Q: What is the target, and where does the binder sit?

A: It is a DUF5666 domain-containing protein from Micromonospora. A helical minibinder of 73 residues lies across its strands and adjoining loops, where nonpolar side chains mix with arginines. All structures and outcomes here are computed, and none comes from an assay.

Q: These are the sequences.

Target: MAVQRGVVTAVDGGGGMTVKSADGFTLNWTFGDGLRVVERGRTIPSSDVEVGTELGVAGAKAGDSTTARLIVVPVRK

Starting binder: SKNEAKKEILAALKFLKSIYDILKASGGAASPSLQALLSAMGFKSAKDFVDFYEKIKDDIEELIKELEKELAQ

Each step is compared with the working design, the best so far. The first mutation is E62P, in the binder's helix 3, where E62 has no lasting target contact. What's the verdict?

A: Very favourable: predicted binding improves greatly, and E62P enters the working design. P62 makes no steady contact either. Elsewhere, binder K55 gains a backbone hydrogen bond with target V75 and binder I60 meets target V72, while binder K6 and I9 lose their contacts with target R36. Proline may bend the helix and reseat its neighbours.

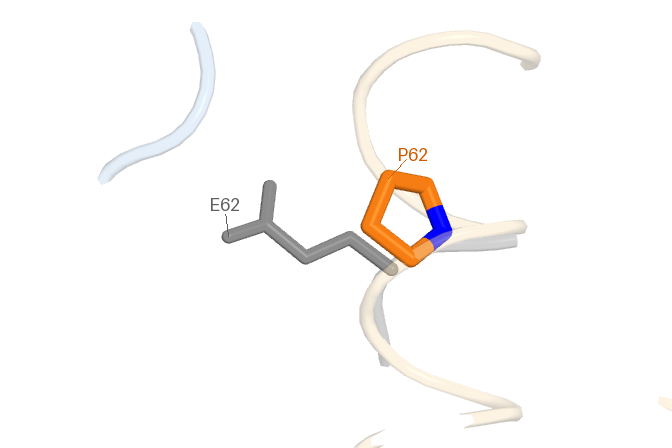
E62P, with the old side chain gray and the new one orange; target residues, blue in close-ups, are too distant to appear. Each close-up shows one of several predicted models, with close polar atoms joined by dashes; the description keeps to bonds found in a majority of the models.

Q: Binder A11, in helix 1, only grazes target M1. Would skipping A11Y mean missing a better binder?

A: No, drop it; predicted binding declines. Y11 does rest against M1, so the contacts don't explain the loss.

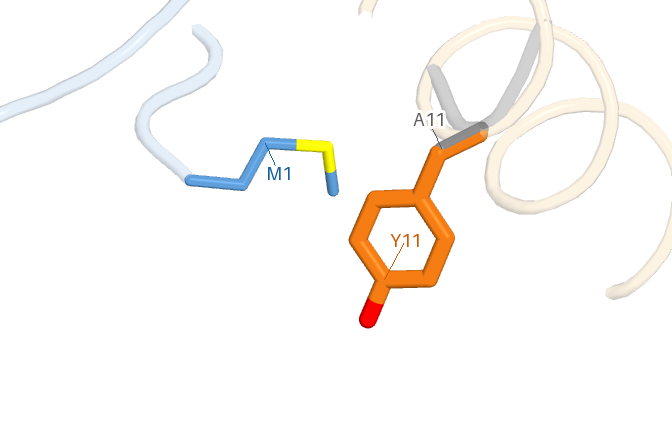
A11Y beside target M1.

Q: Binder L63, in helix 3, lies against target R36. Hypothetically, would L63F make binding worse or better?

A: Much worse, by prediction, so leucine stays. F63 reaches target R36 and V38, but binder E66 loses its salt bridge to R36. The ring may crowd that arginine.

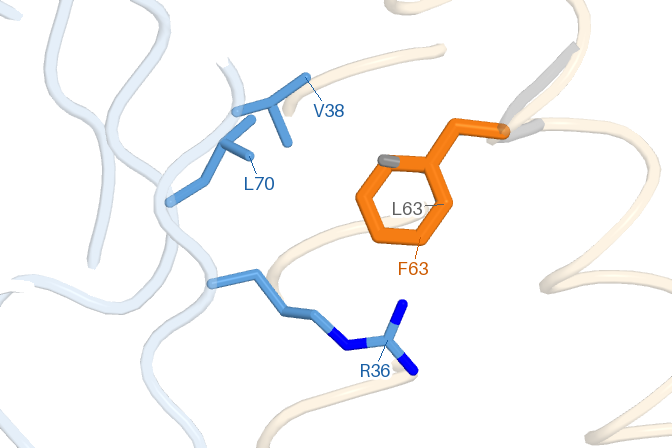
L63F with target R36, V38 and L70.

Q: In helix 1, binder A11 brushes target M1, and A12 brushes target M1, A58 and L70. In helix 3, E66 pairs with target R36. Pick the word for A11Y/A12F/E66D: stronger or weaker?

A: Far weaker in the model, and the set is discarded. F12 presses on target M1, V3, A58 and L70, while Y11 and D66 hold no steady contact. Binder A5, E8 and F15 lose packing against target G34, R69 and M1, respectively. Added bulk may lift helix 1, though no single mutation can take the blame.

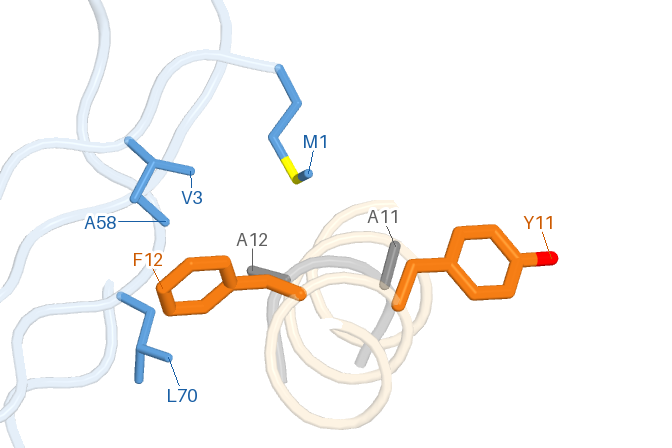
A12F and A11Y with target M1, V3, A58 and L70.

Q: Binder F43, in a loop, leans on target R5. Is F43Y likely to strengthen binding?

A: No, it is predicted to weaken it sharply, so F43 remains. Y43 still leans on R5, leaving the drop unexplained by contacts. Perhaps the added hydroxyl is costly to bury.

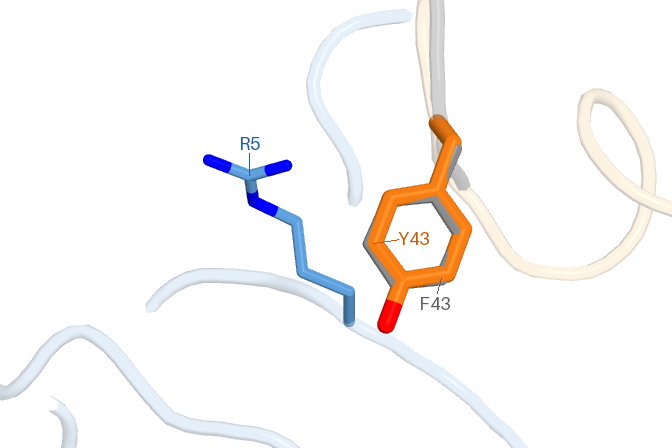
F43Y next to target R5.

Q: Binder D59, in helix 3, touches target V38, R40 and G41, and hydrogen-bonds to the backbone of the latter two. Evaluate D59S against the working design.

A: It is expected to outperform it, and is carried forward. S59 keeps both hydrogen bonds and the packing with V38, and binder I9 regains target R36. Serine plausibly satisfies this loop's backbone without the cost of stripping water from a charge.

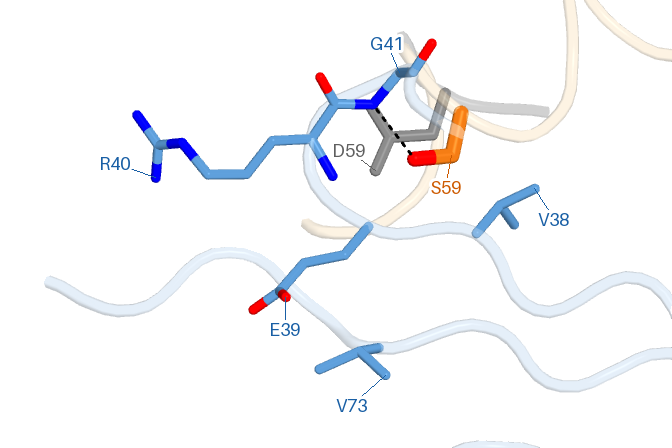
D59S among target V38, E39, R40, G41 and V73.

Q: Binder F15, in helix 1, covers target M1 and V3. In helix 3, F52 sits against target R5, L55, G56 and P74, while binder K55 meets target P74 and V75, with a backbone bond to V75. What's the verdict on F15M/F52R/K55F?

A: Very unfavourable, with much weaker predicted binding, so none is kept. No reliable bound arrangement emerges. An arginine in a largely nonpolar patch beside target R5 is a plausible problem, but the three mutations aren't separated.

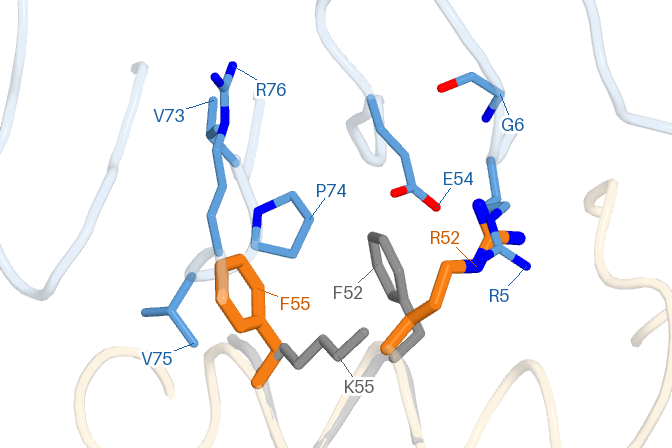
F52R and K55F overlaid on the earlier design's pose, with target residues including R5, E54, P74 and V75.

Q: Binder M41, in helix 2, rests on target V3 and shares a backbone hydrogen bond with target R5. Would passing over M41S mean missing a better binder?

A: No, drop it; computed binding falls steeply. S41 retains both contacts. Binder A12 gains target M1, and binder L63 replaces I9 against target R36. A small polar side chain probably covers V3 poorly.

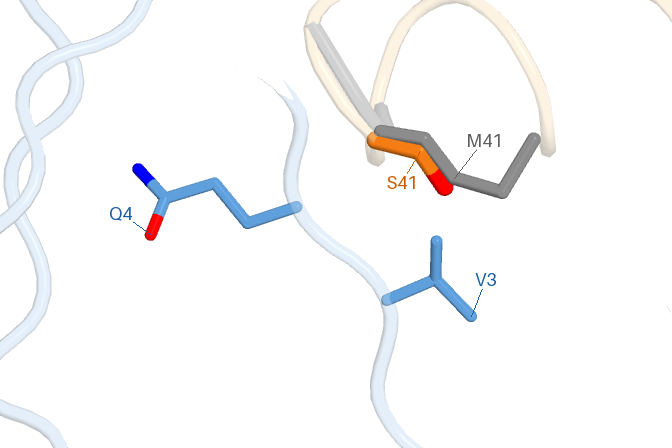
M41S with target V3 and Q4.

Q: Binder G42, in a loop, lightly touches target R5 and S21. Would G42Q make binding worse or better?

A: Worse, as modelled, so glycine stays. Q42 settles against target S21 and F25, which doesn't account for the decline. The loop may need a backbone shape that glycine adopts more easily.

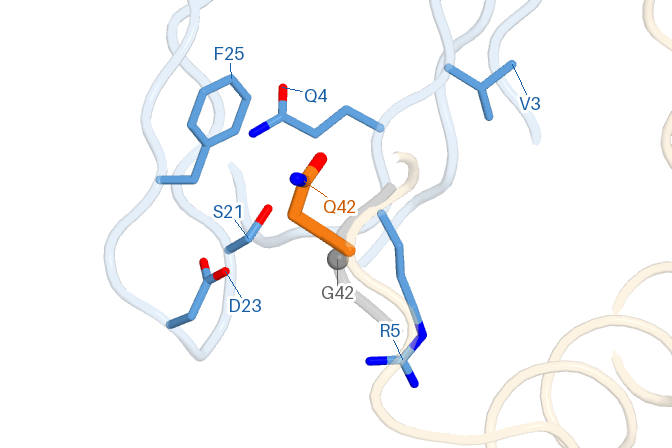
G42Q with target residues including R5, S21, D23 and F25.

Q: Binder I9, in helix 1, nestles against target R36, R69 and L70. Which word fits I9F: stronger or weaker?

A: Much weaker, by prediction, and it is set aside. The variant can't be placed on the target with confidence. A rigid ring may not fit the space isoleucine fills.

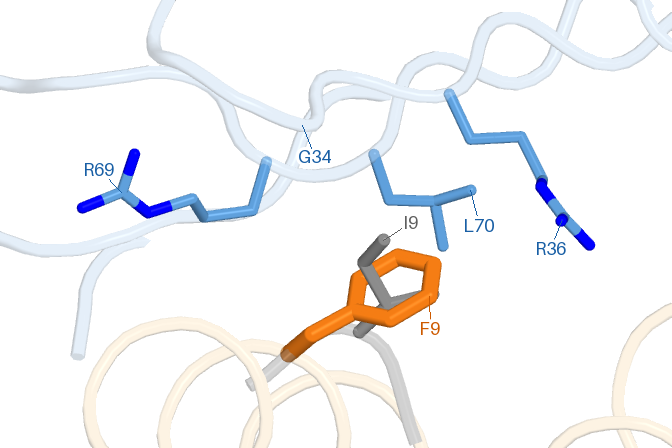
I9F with target G34, R36, R69 and L70.

Q: Binder A5, in helix 1, skims target D33 and G34. In helix 3, E66 forms a salt bridge with target R36, which binder L67 just reaches. Is A5V/E66Q/L67V likely to strengthen binding?

A: Yes, that is the prediction, and all three join the working design. V5 fits against target G34 and R69, Q66 has no steady contact, and V67 still only grazes R36. Binder E70 now pairs with R36, although binder K6 brings a like charge nearby. Fuller packing at position 5 may help, but its share isn't isolated.

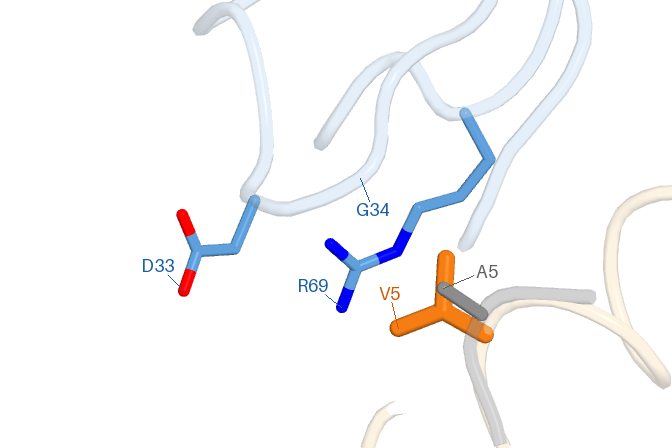
A5V with target D33, G34 and R69.

Q: Evaluate E70R, which reverses the charge on that helix 3 partner of target R36.

A: It is predicted to roughly match the working design, which stays unchanged. R70 has no steady contact. Target R36 instead meets binder L63 and hydrogen-bonds with Q66, parting from K6 and I9. These exchanges may offset the lost salt bridge.

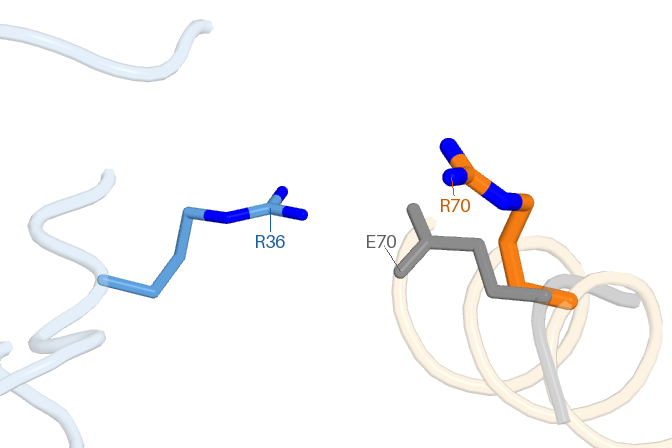
E70R and target R36.

Q: Back at binder M41, with its side chain on target V3 and its backbone bonded to target R5, what's the verdict on M41E?

A: Strongly unfavourable: modelled binding is far weaker, so it is rejected. There is no dependable pose to inspect. As with serine, a polar group probably suits V3 badly, and burying a charge would add to the cost.

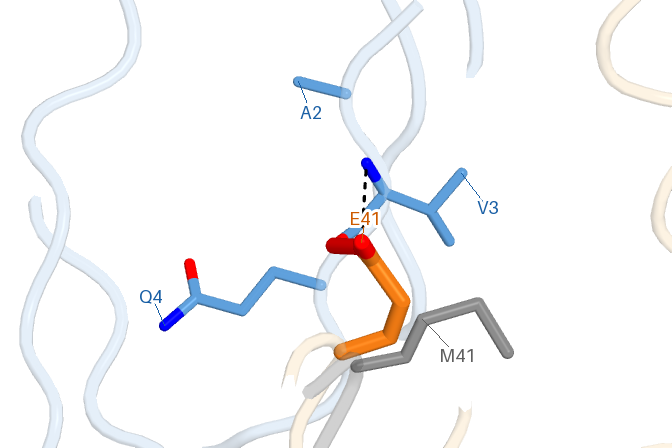
M41E with target A2, V3 and Q4.

Q: And M41V, at the same spot over target V3? Would omitting it mean missing a better binder?

A: No, it is expected to bind about the same, and methionine stays. V41 contacts target V3 and Q4 and keeps the backbone bond to R5. Taken with serine and glutamate, this suggests that nonpolar character matters more here than length.

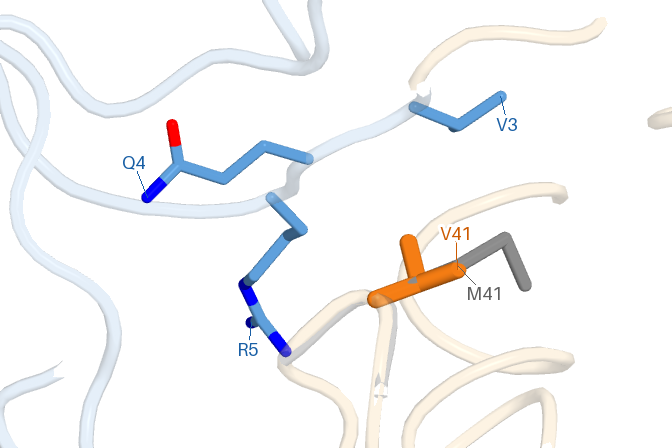
M41V with target V3, Q4 and R5.

Q: Binder A11 makes only glancing contact with target M1. Would A11S make binding worse or better?

A: Neither, in the model, so alanine remains. S11 touches M1 just as lightly. Since tyrosine fares worse, this position may prefer something small.

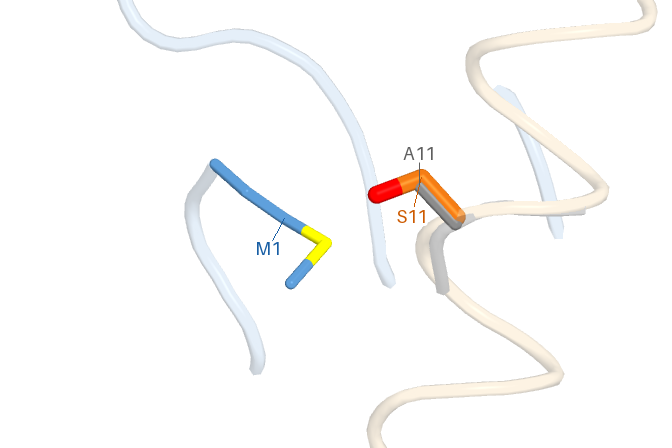
A11S beside target M1.

Q: Binder K55, in helix 3, lies along target P74 and V75, bonding backbone to backbone with V75. Is K55R stronger or weaker?

A: Neither; predicted binding is about equal, and lysine is retained. R55 keeps those contacts and adds a salt bridge to target E54, packing with target K77 and a hydrogen bond to V75's backbone. Binder F52 and L63 gain target E54 and V38, respectively. Repulsion between R55 and the nearby target R5 and K77 may cancel the gains.

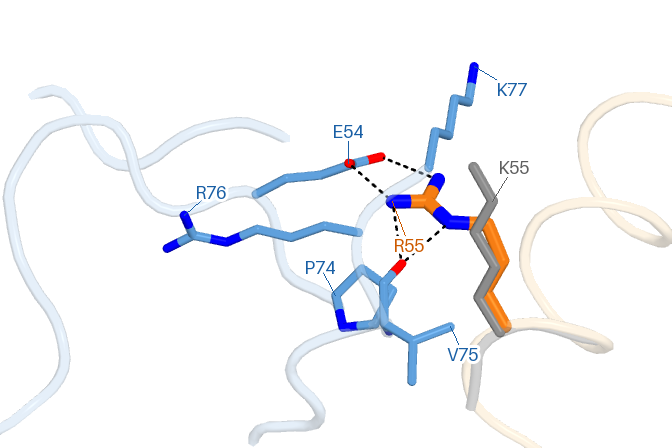
K55R with target E54, P74, V75, R76 and K77.

Q: Which design comes out best overall?

A: The one carrying A5V/D59S/E62P/E66Q/L67V. It is predicted to bind far better than the start, and its interface is modelled with confidence.

Its sequence: SKNEVKKEILAALKFLKSIYDILKASGGAASPSLQALLSAMGFKSAKDFVDFYEKIKDSIEPLIKQVEKELAQ

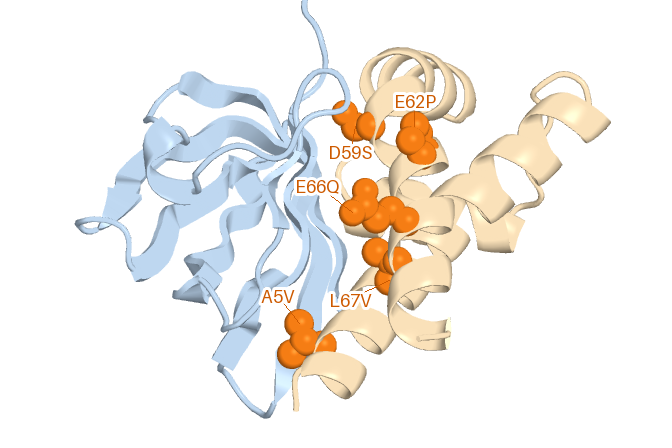
The whole final complex, with the target pale blue, the binder pale orange and side chains that differ from the start as orange spheres.

Q: So what does this target want from a binder?

A: The predictions favour closely fitted nonpolar side chains over the strands. In helix 1, binder V5, I9 and L13 cover the area around target R69 and L70. Binder F15 and a nonpolar residue at 41, methionine or valine, cover target V3. Binder F43 and F52 lie against target R5, and binder I56 and I60 against target V72.

Around that core, the favoured design has salt bridges from binder E8 to target R69 and from binder D48 to target R5, neither varied here, while the one from binder E70 appears dispensable. Binder positions 41 and 55 supply backbone hydrogen bonds. The predictions also favour serine at 59 for the target's R40 and G41 backbone, proline at 62, glycine at 42 and a small residue at 11.

They argue against aromatic replacements at 9, 11 and 63, tyrosine at 43, and serine or glutamate at 41. Extra contacts alone are a poor guide, since several variants gain them with no improvement in predicted binding.